Mutating a minibinder against the Spo0A C-terminal domain

The binder covers a surface of helices and loops on a Eubacteriales protein containing the C-terminal domain of the sporulation initiation factor Spo0A. Nonpolar side chains lie among charged ones here, and the site takes in the end of the target's chain.

Target sequence: MEKSERIIRTIIGAEKANTHALALSVEVMADLLFRQKIPMDDIYVGSDVYPVVAKRSGKSLTAATRQIERTANLCLDALHSPLAKQYIGRTISARPTPRMLIIYLAFYVHFDKPFFEVIQEHPSLLF

Starting binder, 64 residues: MSKSELIKLVIILQKIKAILKSEMKAYKKKNGGHDHSATVKNLLKAYEIALEEEEEVIDKLRNQ

Structure prediction before any mutation:
Amino acid sequence: MEKSERIIRTIIGAEKANTHALALSVEVMADLLFRQKIPMDDIYVGSDVYPVVAKRSGKSLTAATRQIERTANLCLDALHSPLAKQYIGRTISARPTPRMLIIYLAFYVHFDKPFFEVIQEHPSLLF
Amino acid sequence: MSKSELIKLVIILQKIKAILKSEMKAYKKKNGGHDHSATVKNLLKAYEIALEEEEEVIDKLRNQ
Repeated sequence: MEKSERIIRTIIGAEKANTHALALSVEVMADLLFRQKIPMDDIYVGSDVYPVVAKRSGKSLTAATRQIERTANLCLDALHSPLAKQYIGRTISARPTPRMLIIYLAFYVHFDKPFFEVIQEHPSLLF
Repeated sequence: MSKSELIKLVIILQKIKAILKSEMKAYKKKNGGHDHSATVKNLLKAYEIALEEEEEVIDKLRNQ
């Protein structure tokens, strides 16, 4: 949890950014991917992630969703070339969705390596 | 490209990813679980292309 919030703050470049909802989304996603071993293509953030974050944070689903995606978009705004290579593993040609950002961050938090490097080493994580 | 055409393209890309994952899984099962074969690496390259193309189409859908 502290690691996820620290990484999000580092990307955004703002010490006081509201990171809790996105960081919790990243932890919920990592549990689905790596403890429950659900392939990323079978995970739906609207049903599998955001409701869990809403419940744990004491917010409505609508409020939690808005906060998560607002903070995800702040990360995406800040992910230019050197940060994208560091945290995702390649330069961004098309802007990722908030869902894909949460997946990229879950991989980075869990492996201390960017998504595109991890799947080269362990393709079986995709199936 | 219309919204309905973009949605169809996402579905096609998702089907391509599913085929590639199935082929990687079948190859590893047949070959004792080795992740680093040239065949699996080539299939993974194709998967990464489909994933990136899917993200581009989804981005177009969100931005209309």

The binder presents two helices joined by a loop. Each candidate is made from, and compared with, the best design so far, called the incumbent. All structures and outcomes are computational predictions, not measurements, and real binding may differ.

(1) As a result of H36Q, predicted affinity decreases. In the binder's loop, H36 hydrogen-bonds to the backbone of target E121 and rests against that residue. Glutamine keeps the bond but loses the packing, and binder K28 loses touch with target S124. The flat ring probably offers a fit that a flexible amide cannot. The starting design remains the incumbent.

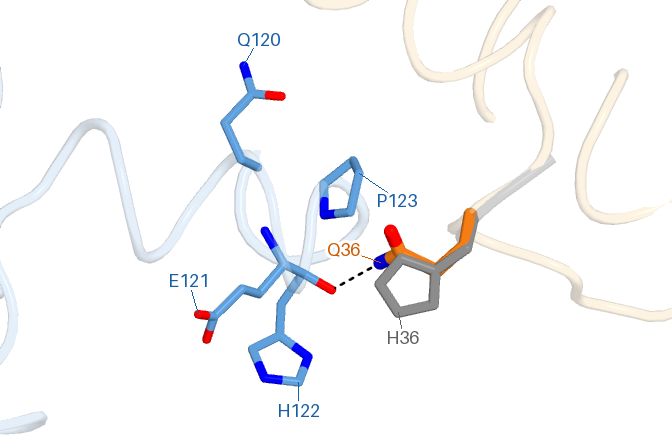
H36Q beside target E121 and P123, with the old side chain gray, the new one orange and target residues blue. Here and below, any dashes link polar atoms that lie close in one sampled model; the text follows the consensus of the predictions, so the two can differ.

(2) The E52D variant is predicted to bind far less tightly than the incumbent. On the binder's second helix, E52 forms a salt bridge with target R90 and a hydrogen bond with target S93. Aspartate, one carbon shorter, keeps only the bridge. Binder E48 also loses its bridge to R90, and smaller contacts shift along the helix. Reach appears to matter as well as charge, and E52 stays.

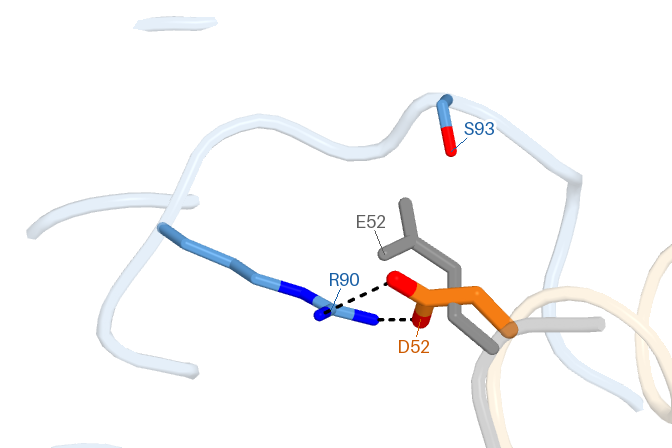
E52D with target R90 and S93.

(3) Swapping in K25R/E56Q is expected to weaken binding. Binder position 25, on the first helix, still touches target F127, and position 56, on the second, still touches target A94. Elsewhere, binder E55 gains polar contacts with target T97 and R99 but leaves P96, binder I58 leaves T97, and binder E54 approaches the like-charged target D41. That repulsion may contribute, though neither mutation can be singled out. Both are dropped.

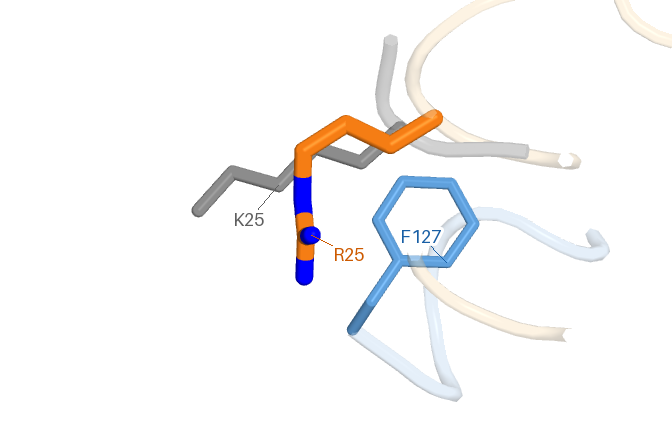
K25R next to target F127.

(4) With K28L, predicted affinity increases. Binder K28, on the first helix, lies against target S124 and F127, whereas leucine touches only F127. A nonpolar side chain may suit the aromatic ring better, but the contacts do not readily explain the gain, since binder H36 and E55 also lose some packing. This candidate becomes the incumbent.

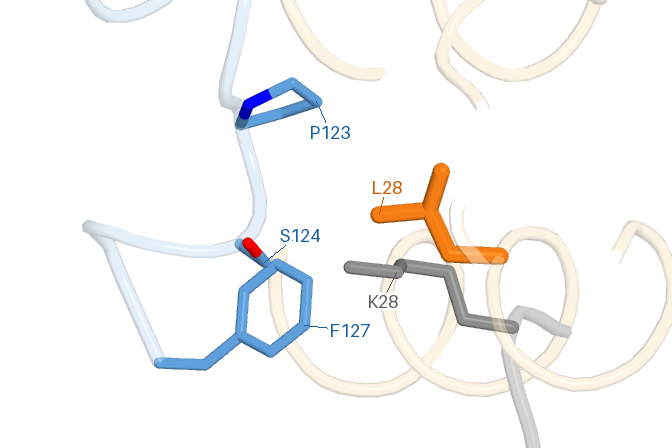
K28L near target S124 and F127.

(5) The K21F/E52D variant is modelled as binding much less tightly. On the first helix, binder K21 pairs with target D41 while lying along L126 and F127. Phenylalanine keeps the nonpolar contacts but cannot form the salt bridge. Binder D52 still pairs with target R90, while binder Y47 loses its hydrogen bond to D41 and binder E48 and L51 lose packing. Because E52D was already costly alone, the share due to K21F is unknown. Neither is kept.

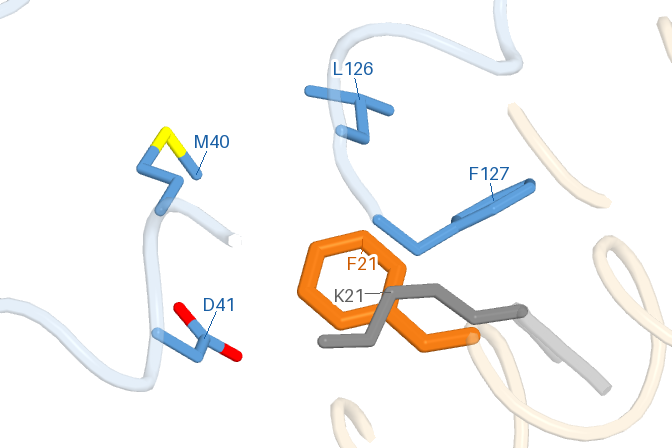
K21F among target D41, L126 and F127.

(6) Introducing Y47D leaves a far weaker binder in the prediction. From the second helix, binder Y47 hydrogen-bonds to target D41 and leans on target L126. The variant cannot be placed reliably on the target, so its contacts are unknown. Aspartate removes the ring and would bring negative charge toward D41, either of which could be harmful. The tyrosine stays.

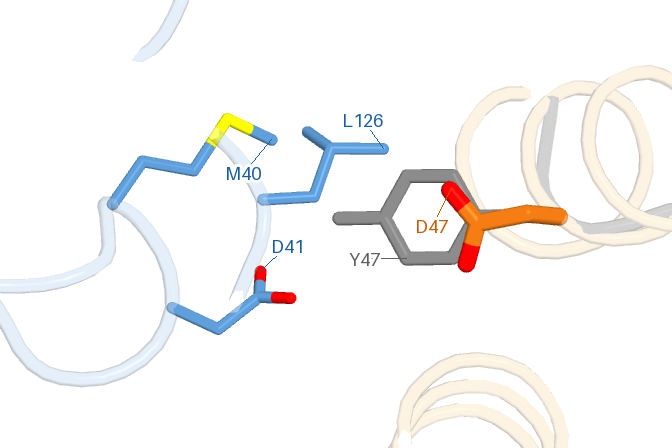
Y47D overlaid on the incumbent's pose, with target M40, D41 and L126.

(7) After K21R/E48I, predicted affinity holds roughly level. Binder R21 keeps the salt bridge to target D41 but gives up L126 and F127. On the second helix, isoleucine preserves the contact that binder E48 made with target F116 and I119, while losing the bridge to R90 and the hydrogen bond to Q120. Those polar links seem dispensable in this combination, although one mutation may be offsetting the other. The incumbent stands.

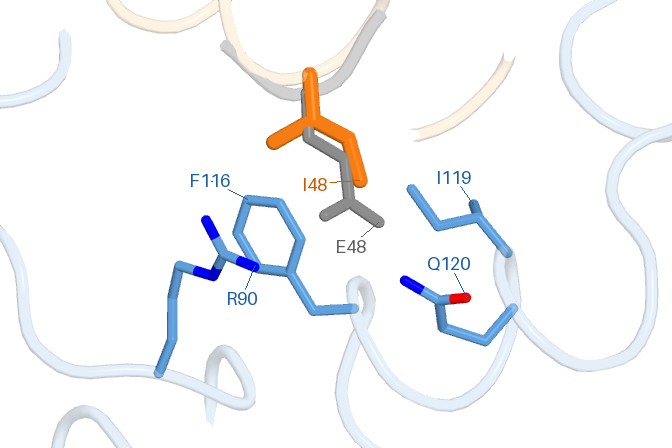
E48I with target R90, F116, I119 and Q120.

(8) The Y47F variant is computed to bind far less tightly. The binder's ring still meets target L126, but without a hydroxyl it cannot hydrogen-bond to target D41, and binder L51 loses contact with target M40. As only the hydroxyl is removed, this suggests that the bond to D41 is a major anchor, which would also fit the result for Y47D. Y47 is again retained.

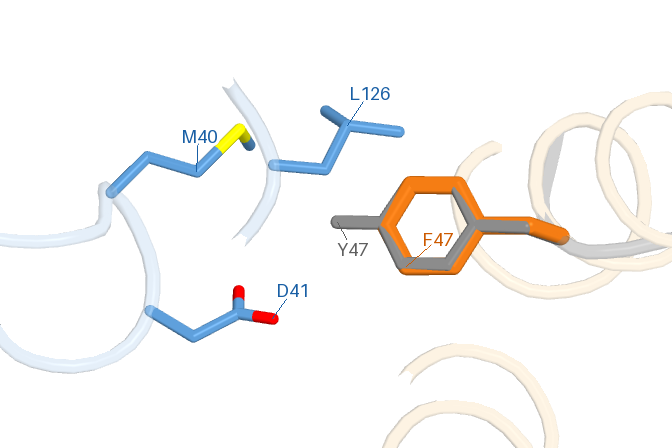
Y47F with target M40, D41 and L126.

(9) Swapping in L44M/E48R/E55D is predicted to weaken binding greatly. All three lie on the binder's second helix, where L44 covers target I119 and Q120, E48 pairs with target R90, and E55 hydrogen-bonds to target T97 and touches M100. No dependable complex emerges for the variant. An arginine facing R90 could be repelled and an aspartate might fall short of T97, but the causes cannot be separated. All three are discarded.

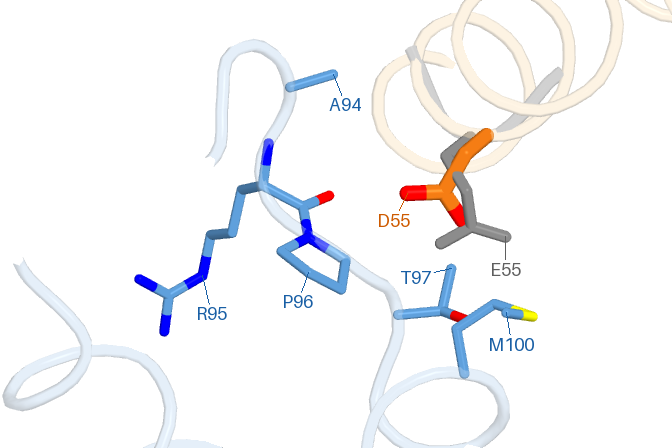
E55D superimposed on the incumbent's pose, near target T97 and M100.

(10) As a result of K21R/L28T, predicted affinity rises. Binder R21 remains against target D41 and F127, but now forms its salt bridge with D42 and hydrogen-bonds to the backbone of L126. Binder T28 keeps the contact with F127, and in the loop binder D35 gains hydrogen bonds to the side chain and backbone of target S124. Arginine's broad charged group suits bonding to several partners, yet it made no such network in candidate 7, so the credit belongs to the pair. This is the new incumbent.

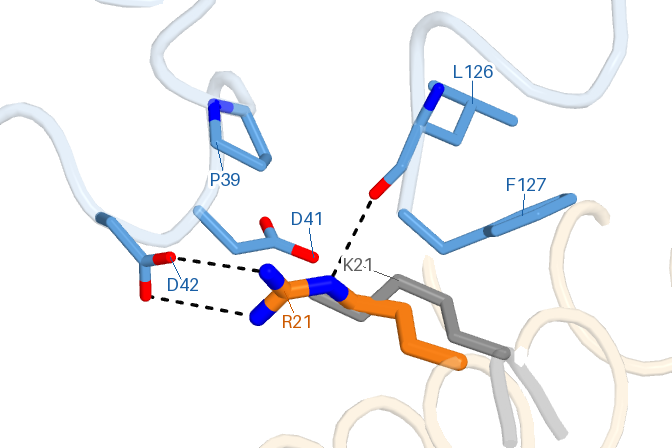
K21R among target D41, D42, L126 and F127.

(11) The T28K/D35L/R62E variant is expected to bind about as tightly as the incumbent. Binder K28 still touches target F127. Binder L35 trades the hydrogen bonds to target S124 for added contact with F127, while position 62, near the end of the second helix, now only grazes target T97. Binder H36 also loses its bond to target E121, and binder L44 its contact with P123. New nonpolar contact may offset these losses, but nothing is carried forward.

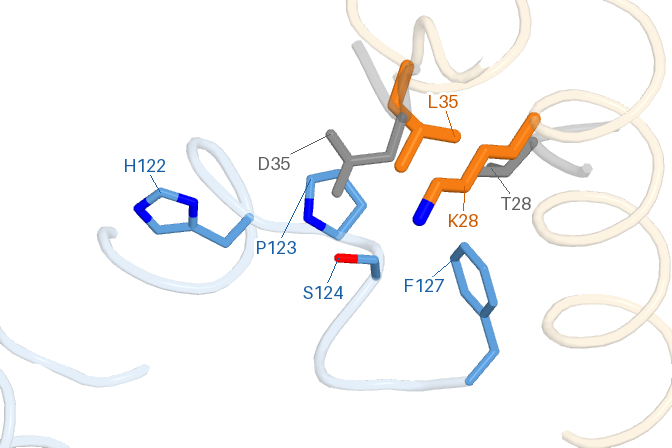
D35L and T28K near target P123, S124 and F127.

(12) Introducing L44K gives a weaker binder in the model. Binder L44 sits against target I119, Q120 and P123. Lysine keeps I119 and P123, reaches L126 and hydrogen-bonds to Q120, while binder V40 loses P123. The added bond probably fails to repay the cost of putting a charge in largely nonpolar surroundings. Leucine stays.

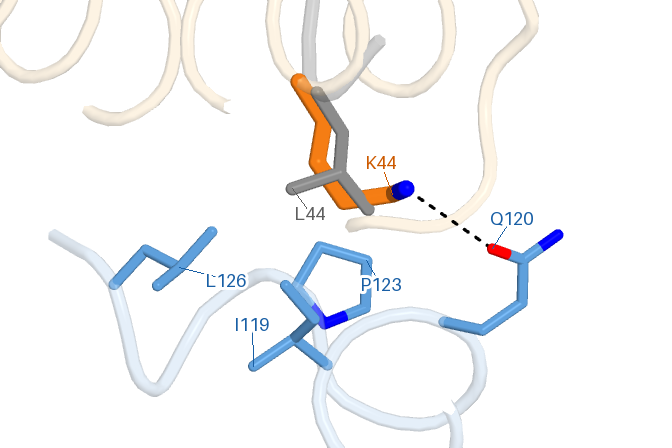
L44K among target I119, Q120, P123 and L126.

(13) With K25V/D35F, predicted affinity falls. Binder V25 still meets target F127, and binder F35 lies against target P123 and S124 but cannot hydrogen-bond as aspartate did. Binder R21 gains a bridge to target D41, yet both it and binder T28 lose F127. Since candidate 11 tolerated losing the S124 bonds, poorer coverage of F127 may be the difference. The incumbent is unchanged.

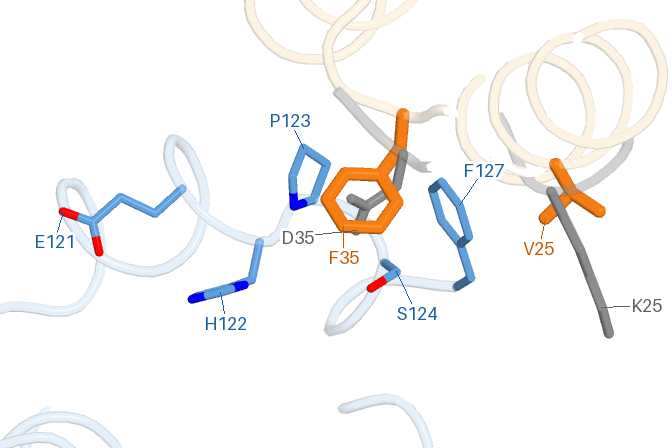
D35F and K25V beside target P123, S124 and F127.

(14) The R21Q/V40L variant is predicted to bind less tightly. Binder Q21 hydrogen-bonds to target D41 and the L126 backbone and touches F127, but being neutral it forms no salt bridge with D42. Binder L40, on the second helix, meets target P123 as valine did, while binder D35 loses its hold on target S124. Either the missing charge or the disturbed loop could be responsible, and both mutations are dropped.

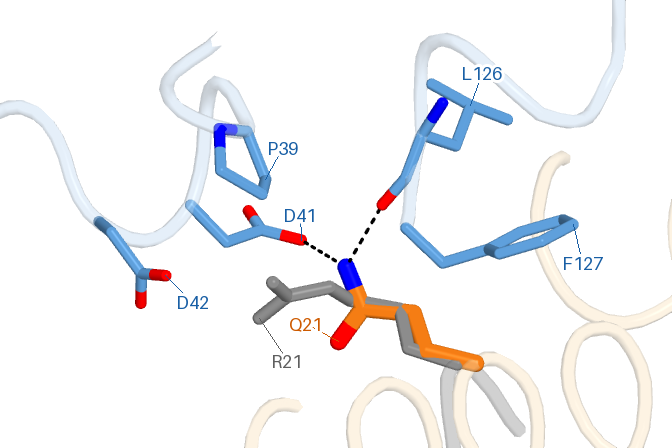
R21Q with target D41, D42, L126 and F127.

(15) Swapping in R21E/M24K/L44Q is expected to leave a much weaker binder. No trustworthy placement on the target is found. Binder position 21 would bring an acid toward target D41 and D42, position 24 a charge where methionine met target F127, and position 44 an amide beside target I119 and P123. Each is a plausible mismatch, though none is tested alone, and none is kept.

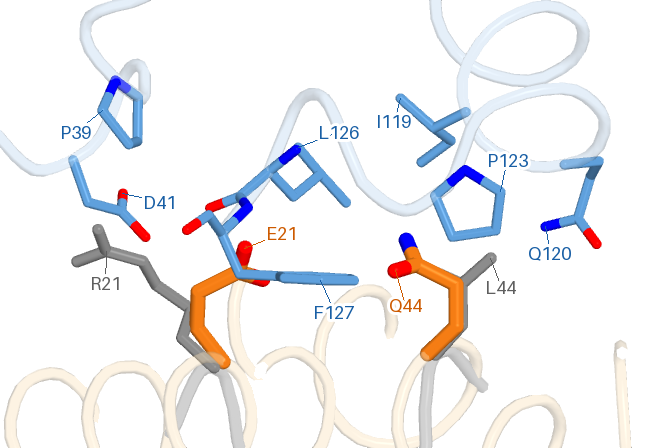
R21E and L44Q laid over the incumbent's pose, with target D41, I119, P123 and F127.

(16) As a result of L51A, computed affinity decreases. From the second helix, binder L51 reaches a hydrophobic cluster of target M40, M100 and F115. Alanine makes no lasting contact and presumably leaves that space unfilled. New polar links from binder R21 to target D41 and from binder E52 to target S93 do not make up the loss, so the incumbent stands.

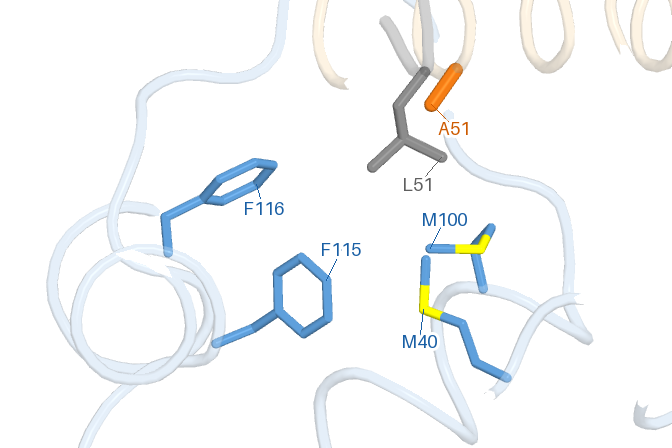
L51A facing target M40, M100, F115 and F116.

(17) The D35E/L51F/E55Q variant is predicted to bind more tightly than the incumbent. The longer binder E35 keeps the hydrogen bonds to target S124 and extends its contact to H122. Binder F51 meets target M40 and M100, with F116 replacing F115 as its aromatic partner, while binder E48 leaves F116. Binder Q55 loses the bond to the target T97 backbone and only brushes A94 and M100, and binder D59 now touches A94. Fuller packing at position 51 would agree with the alanine result, but no mutation here is isolated. All three are kept.

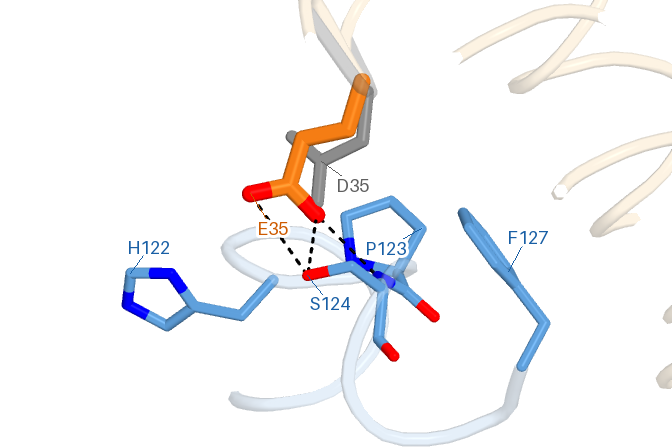
D35E alongside target H122, P123 and S124.

This last candidate is the best overall. It differs from the start by K21R/K28T/D35E/L51F/E55Q, is predicted to bind far better, and has a confidently modelled interface.

Final sequence: MSKSELIKLVIILQKIKAILRSEMKAYTKKNGGHEHSATVKNLLKAYEIAFEEEQEVIDKLRNQ

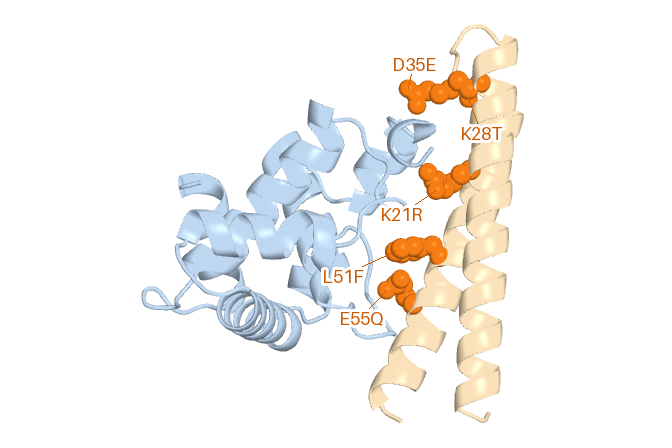
The whole final complex, with the target pale blue, the binder pale orange and the side chains that differ from the start as orange spheres.

The predictions favor a binder that combines nonpolar packing with well-placed polar anchors. On the second helix, they favor tyrosine at 47 to bond with target D41, glutamate at 52 to pair with target R90, leucine at 44 against target I119 and P123, and a large hydrophobic residue at 51 against target M40 and M100. On the first helix, they favor a positive side chain at 21 facing target D41 and D42, with positions 24, 25 and 28 covering target F127. In the loop, the best design has histidine at 36 against target E121 and glutamate at 35 bonding to target S124, although leucine at 35 is tolerated in one combination.

The clearest changes to avoid in the binder are removing the hydroxyl at 47 and shortening the acid at 52, followed by shrinking 51 to alanine, placing lysine at 44 and replacing the histidine at 36 with glutamine. Like charges facing target D41, D42 or R90 also appear unfavorable, though that evidence comes only from candidates in which other things change too.